The target is the flagellar basal body rod protein FlgB from Planctomycetota.

Target sequence: MIGLAFGQEIDVLERTIQFAGRRHELIAHNIANLTTPNYQPRDVDPGEFRATLAEAVEKRRASHPGQWRQTSPKDTTHVKFGPESLVLNPAPAERNVMFHDRNDRDLERTMQSLTENAMMYRQAMELLRSRFATLQTAIRLRV

Starting minibinder sequence: MSEEFLEKLLEEFEAFAKTFKKLISIYRKRYGSNSENLKILYKIAEWFEELYKQFEKEREKEEE

The two are predicted to dock like this:
């Protein structure tokens, strides 16, 4: 039924919002501490998240009657997919800079991550709103 | 969409926005008023305010 396709799309968007929300807190913490001595920024690669999510979507489409939980994305070292939430286990950011005597590059990279993450969140929210509006219209016309 | 789902979504959005507002305050305090990065932060805040208004319009249509 078409509802299963919508359910999968809604789940993907919800997971994206969860990821971006959790990562936003990491990025904010990094920005607040870039000038803190010996602070080591931590983050999670959004490419890893996207790859895991895409794999789950592909398996759900290709196969077999959903298990309960249905093709939940596979946990990685850095992303744990709980039933109603998402937990991040971030890694240290690269660069073996032991001291923060040159933080300009780190700040600009962190600002870029912030912007990309905010765009990811907004886009997922806009798509989710649009999908629910479309579904409501279809229900109204049929009933 | 169910009103319950929309309400939960707006609550999550509000929490995200509060965290982001704190981030703007922290940035200004720690790094000064460097206008380039602050302009980026304010632009992002504008994006989220626009999105919130769109969700509120949808909510009002449902409750009419």

All structures and effects on binding described here are computed from a model's assessment of the interface, and none is measured.

## Mutant 1

For M1Y/F5A/F48W, predicted binding is weakened relative to the parent sequence, here the starting design. In the parent, binder Met1 and Phe5 cover target Phe132, while Phe48, on binder helix 2, rests against target Ala118, Tyr121 and Arg122. The mutant cannot be placed reliably, so lost nonpolar surface at position 5 and crowding at position 48 are only possible explanations. The substitutions are dropped.

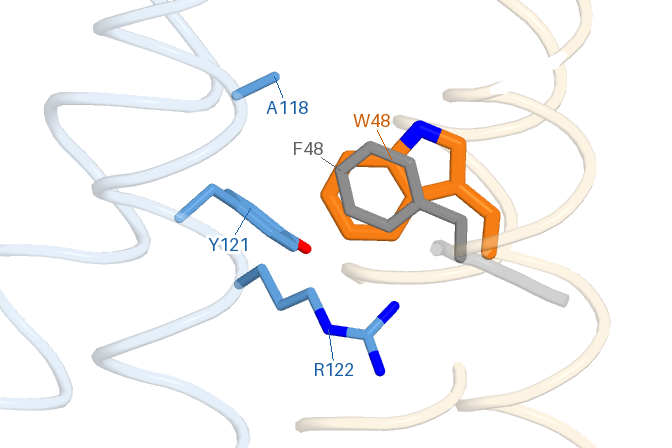
F48W beside target Ala118, Tyr121 and Arg122, with the old side chain gray, the new one orange and target residues blue. Only one of the repeated predictions is pictured each time, with dashes for its possible hydrogen bonds; the discussion ignores those that don't recur across predictions.

## Mutant 2

Against the parent sequence, R30A/Q54E/F55Y is predicted to be about equivalent and is not retained. On binder helix 1, Ala30 loses the arginine's hydrogen bond to the backbone of target Ala32. On helix 2, Glu54 touches target Arg129 without the former hydrogen bond, while Tyr55 keeps the packing against target Met125 and Arg129 and adds hydrogen bonds to their backbone. Gains and losses may cancel.

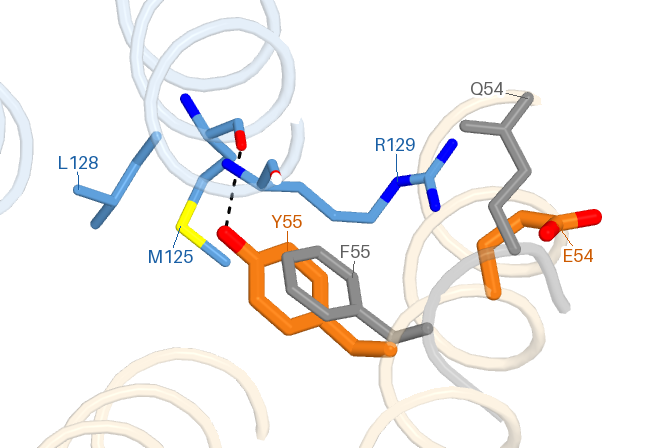
F55Y and Q54E with target Met125, Leu128 and Arg129.

## Mutant 3

With M1N/F13M/Y31L, the modelled complex holds much as before, and the parent sequence stays. Binder Asn1 leaves target Phe132, and binder Met13 keeps target Met125 but loses Tyr121. Binder Leu31 only grazes target Ile31 and Leu107 and lacks the hydroxyl for a hydrogen bond to the Ile31 backbone. The lost contacts therefore appear dispensable in this pose.

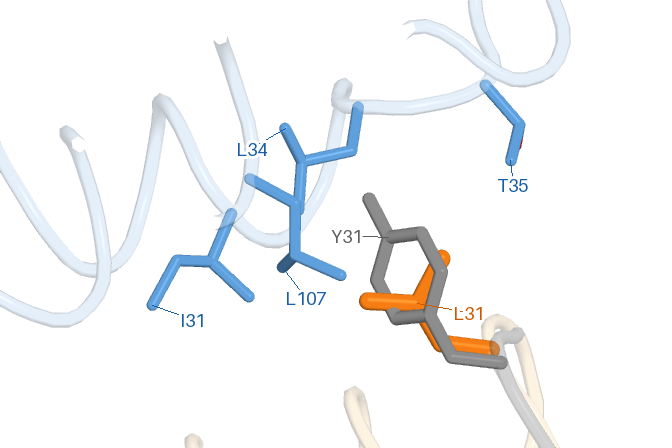
Y31L with target Ile31, Leu34, Thr35 and Leu107.

## Mutant 4

The computed call for E12M/L41V/F48G is weakened binding, so the parent sequence stands. In the parent, binder Glu12 brushes target Ile17 and Tyr121, and binder Leu41 lies against target Met111. Glycine removes the entire Phe48 side chain and tends to destabilize helices, a plausible cost, but the mutant's placement is too uncertain to confirm this.

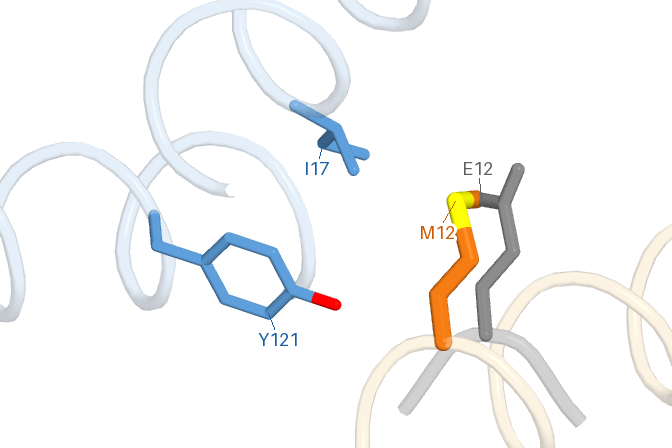
E12M, laid onto the parent's pose, with target Ile17 and Tyr121.

## Mutant 5

Compared with the parent sequence, I26D/F48W/F55Q is predicted to be far weaker and is discarded. Binder Ile26 originally touches target Ala32, and binder Phe55 covers target Met125 and Arg129. Polar replacements may forfeit this packing, while tryptophan again enlarges position 48. No dependable pose emerges to distinguish these effects.

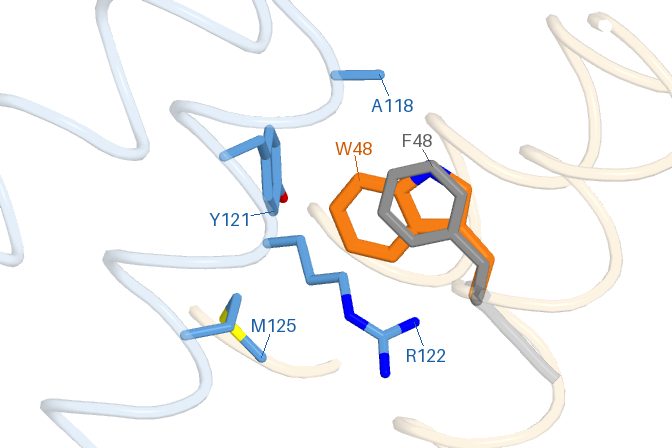
F48W with target Ala118, Tyr121, Arg122 and Met125.

## Mutant 6

Owing to M1D/I26Y/L41V, the complex is expected to weaken, and the parent sequence is kept. The original binder residues meet target Phe132, Ala32 and Met111, respectively. The substitutions introduce a charge, a bulky ring and a shorter side chain less suited to a helix. Any might disturb nonpolar packing, but the new contacts cannot be assigned with confidence.

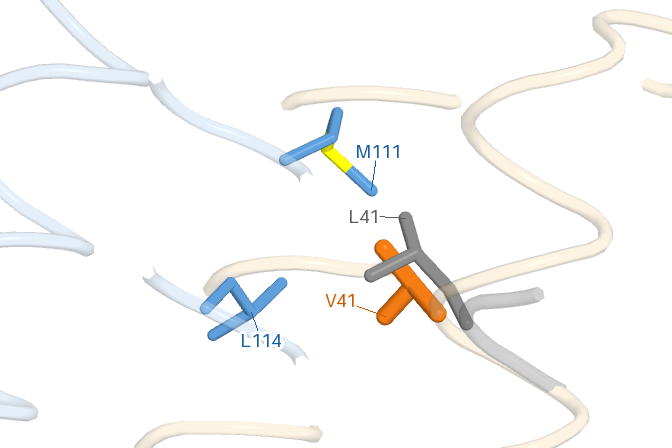
L41V with target Met111 and Leu114.

## Mutant 7

For F16M/Y31L, predicted binding falls below that of the parent sequence, which remains in place. Phe16, on binder helix 1, originally lies against target Gly21, His24 and Tyr121, where a flat ring may fit better than flexible methionine. Since Y31L is tolerated in mutant 3, suspicion falls on F16M, although it is not tested alone and this mutant's pose is unresolved.

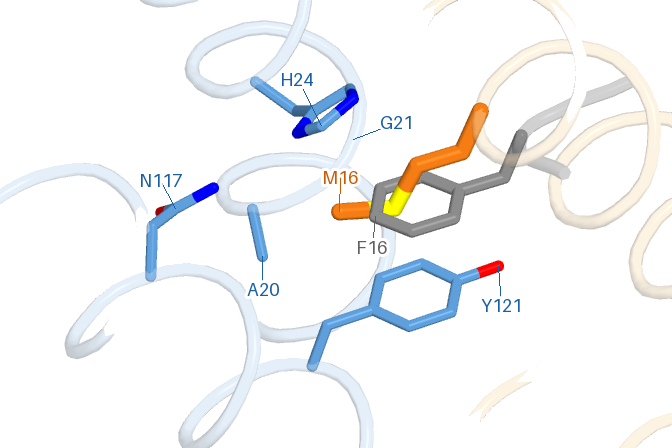
F16M with target Ala20, Gly21, His24, Asn117 and Tyr121.

## Mutant 8

Against the parent sequence, L9M/L51A is computed to be weaker and is set aside. Binder position 9 moves from target Met125 and Leu128 to Ile17, and binder Ala51 no longer reaches target Arg122 and Glu126. Farther away, binder Arg30 and Tyr31 lose their hydrogen bonds to the target backbone, suggesting that altered packing at one end loosens the other.

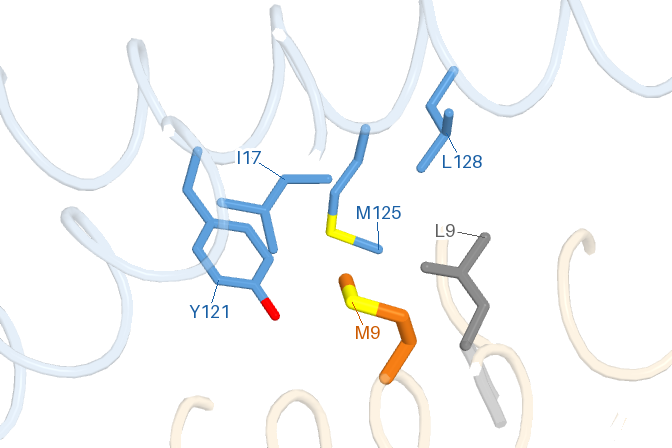
L9M with target Ile17, Tyr121, Met125 and Leu128.

## Mutant 9

With R30E/Y31K/E58Y, the modelled complex weakens, and the parent sequence continues. In the parent, binder Arg30 and Tyr31 hydrogen-bond to the backbone of target Ala32 and Ile31, and binder Glu58 forms a salt bridge with target Arg129. Reversing one charge, replacing a ring with lysine and removing the bridge could each contribute, but there is no trustworthy pose to check.

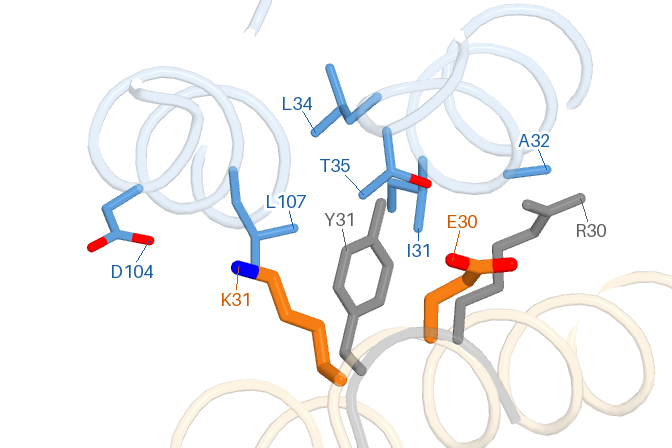
Y31K and R30E, laid onto the parent's pose, with target Ile31, Ala32, Leu34, Thr35, Asp104 and Leu107.

## Mutant 10

The prediction for F16I/Q54D/F55L is weakened binding relative to the parent sequence, which is retained. Binder Ile16 keeps target His24 and Tyr121 but loses Gly21, while the smaller Asp54 and Leu55 on binder helix 2 scarcely reach target Arg129. The binder shifts, gaining a hydrogen bond from its Thr19 to target His24 but losing packing against target Ala28 and Ala32. The gains apparently fail to compensate.

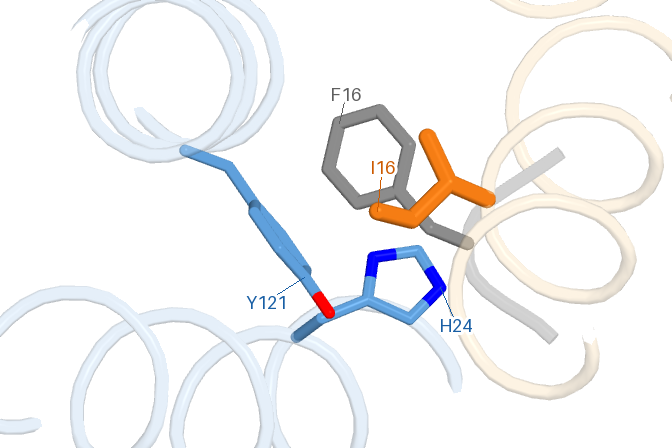
F16I, with the old binder laid onto the new pose, beside target His24 and Tyr121.

## Mutant 11

Relative to the parent sequence, F5Y/Y31W/F55M is predicted to bind about equally and is not adopted. Binder Tyr5 keeps target Leu128 and Phe132 and adds a hydrogen bond to target Glu14. Binder Trp31 loses the hydrogen bond to target Ile31 but still lies against it, and binder Met55 still meets target Met125 and Arg129. Preserved nonpolar coverage may explain the tolerance.

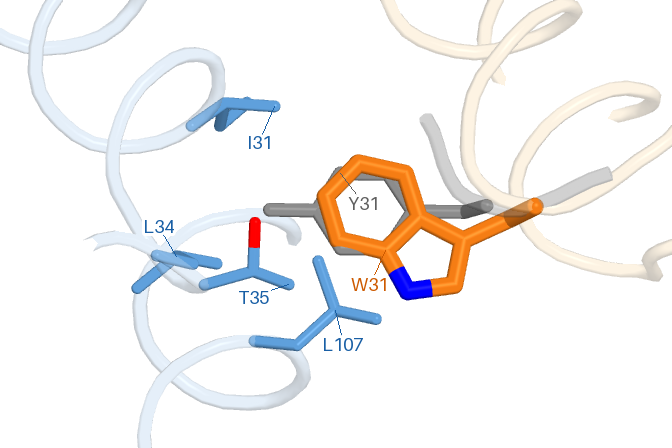
Y31W with target Ile31, Leu34, Thr35 and Leu107.

## Mutant 12

Owing to E12N/W47Y/E56K, the predicted complex strengthens greatly, and this mutant becomes the parent sequence. Where binder Glu12 only brushes target Tyr121, the shorter, neutral Asn12 packs against it and forms a hydrogen bond. On binder helix 2, Tyr47 gives up target Met119 and keeps Arg122, while its hydroxyl allows a hydrogen bond to target Glu126. Binder position 56 makes no lasting contact before or after.

The pose also shifts: the backbone of binder Ala15 bonds to target His24, while binder Phe16 leaves target Gly21 and binder Leu23 leaves target Ala28. New hydrogen bonds on both helices plausibly favor this arrangement, although no single substitution can be credited.

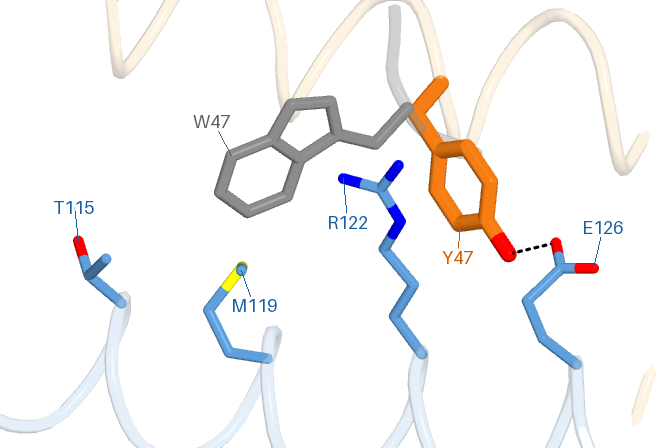
W47Y with target Thr115, Met119, Arg122 and Glu126.

## Mutant 13

For K8N/L41N, computed binding is essentially unchanged from the new parent sequence, which stays. Binder Asn8 loses a salt bridge with target Glu25 but also removes a positive charge near target Arg22. Binder Asn41 trades packing against target Met111 for a hydrogen bond to target Thr115. Both exchanges may be roughly even.

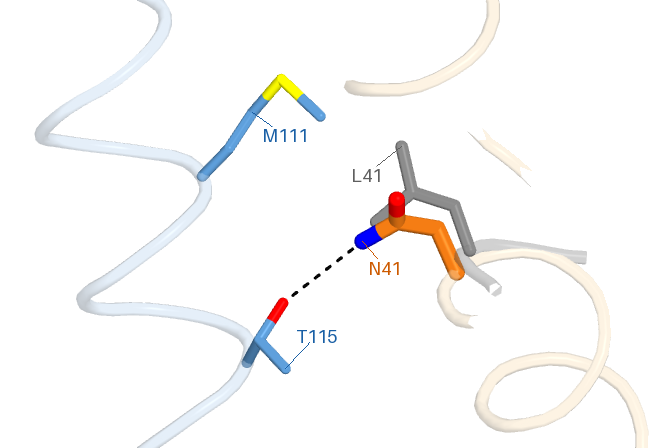
L41N with target Met111 and Thr115.

## Mutant 14

Against the parent sequence, A15N/F48L is predicted to be far weaker and is discarded. Binder position 15 loses its backbone hydrogen bond to target His24, and binder Leu48 touches target Arg122 instead of Ala118 and Tyr121. Asparagine may suit this close helical contact poorly, and leucine may not replace the flat ring, but the two effects cannot be separated.

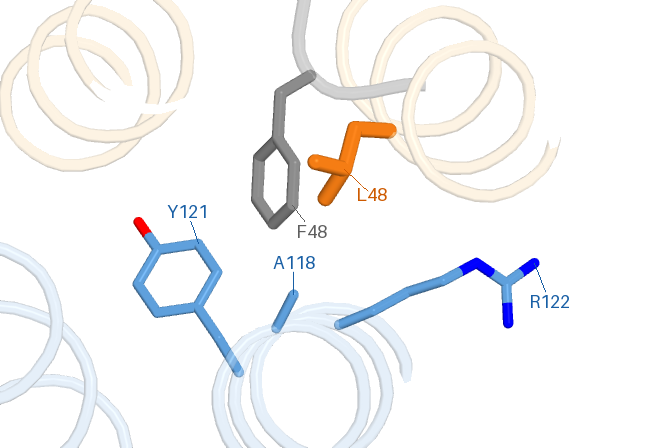
F48L with target Ala118, Tyr121 and Arg122.

## Mutant 15

Owing to L23F/Y27W, the modelled complex strengthens, and this mutant becomes the parent sequence. On binder helix 1, Phe23 keeps the leucine's contacts with target Met111 and Leu114 and extends to Ile31, Leu107 and Thr110. Binder Trp27 gives up a hydrogen bond to target Glu108 but lies across target Leu107, Glu108 and Met111. The larger rings probably fill this mostly nonpolar patch better, outweighing losses elsewhere, such as the contact of binder Phe48 with target Ala118.

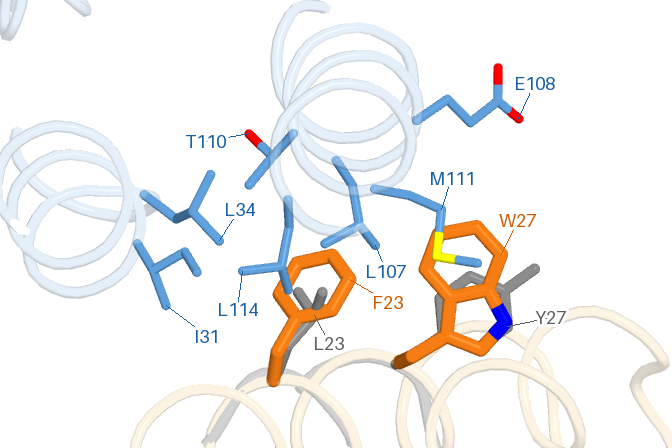
L23F and Y27W with target Ile31, Leu34, Leu107, Glu108, Thr110, Met111 and Leu114.

## Mutant 16

For F5M/A15S/K22L, predicted binding is about unchanged, and the parent sequence is kept. Binder Met5 retains target Glu14 but loses Ile17 and Leu128. Binder Ser15 preserves the backbone hydrogen bond to target His24 and adds one from its hydroxyl, while binder Leu22 settles against target Ile31, which lysine only skims. These gains may offset the lost ring.

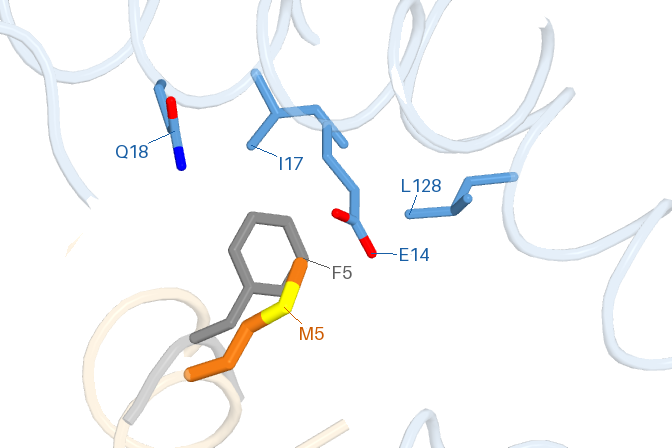
F5M with target Glu14, Ile17, Gln18 and Leu128.

## The resulting design

The best design overall is mutant 15, which carries E12N/L23F/Y27W/W47Y/E56K and is predicted to bind far better than the starting sequence, with a confidently modelled interface.

Final sequence: MSEEFLEKLLENFEAFAKTFKKFISIWRKRYGSNSENLKILYKIAEYFEELYKQFKKEREKEEE

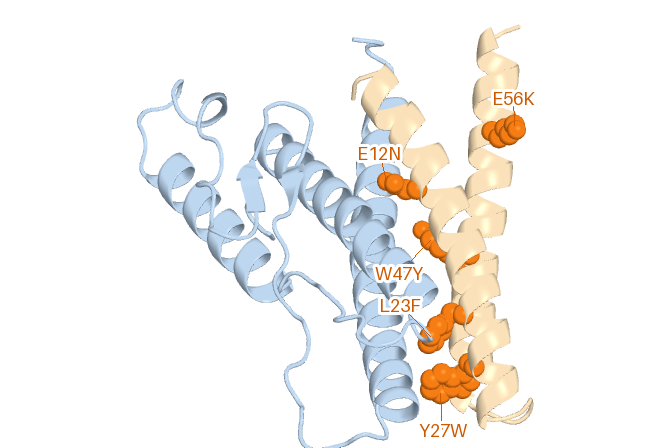
The whole final complex, with the target pale blue, the binder pale orange and side chains that differ from the start as orange spheres.

Against FlgB, the predictions favor an aromatic binding face supported by neutral hydrogen-bonding residues. Large rings at binder positions 23 and 27 suit the patch around target Leu107 and Met111. Binder Phe20 covers target Leu114 and Ala118, and binder Phe13, Phe16 and Phe48 gather around target Tyr121. The favored polar contacts run from binder Asn12 to target Tyr121, from binder Tyr47 to target Glu126, and from binder Thr19 and a small residue at position 15 to target His24.

The predictions disfavor replacing binder Phe48 or Phe16: every such mutant fares worse, although each carries other substitutions too. The same caution applies to valine at position 41 and to changing binder Leu9 and Leu51 together. Binder positions 1, 5, 31 and 55 tolerate some substitutions, and an added hydrogen bond often brings no predicted gain when another contact is surrendered alongside it.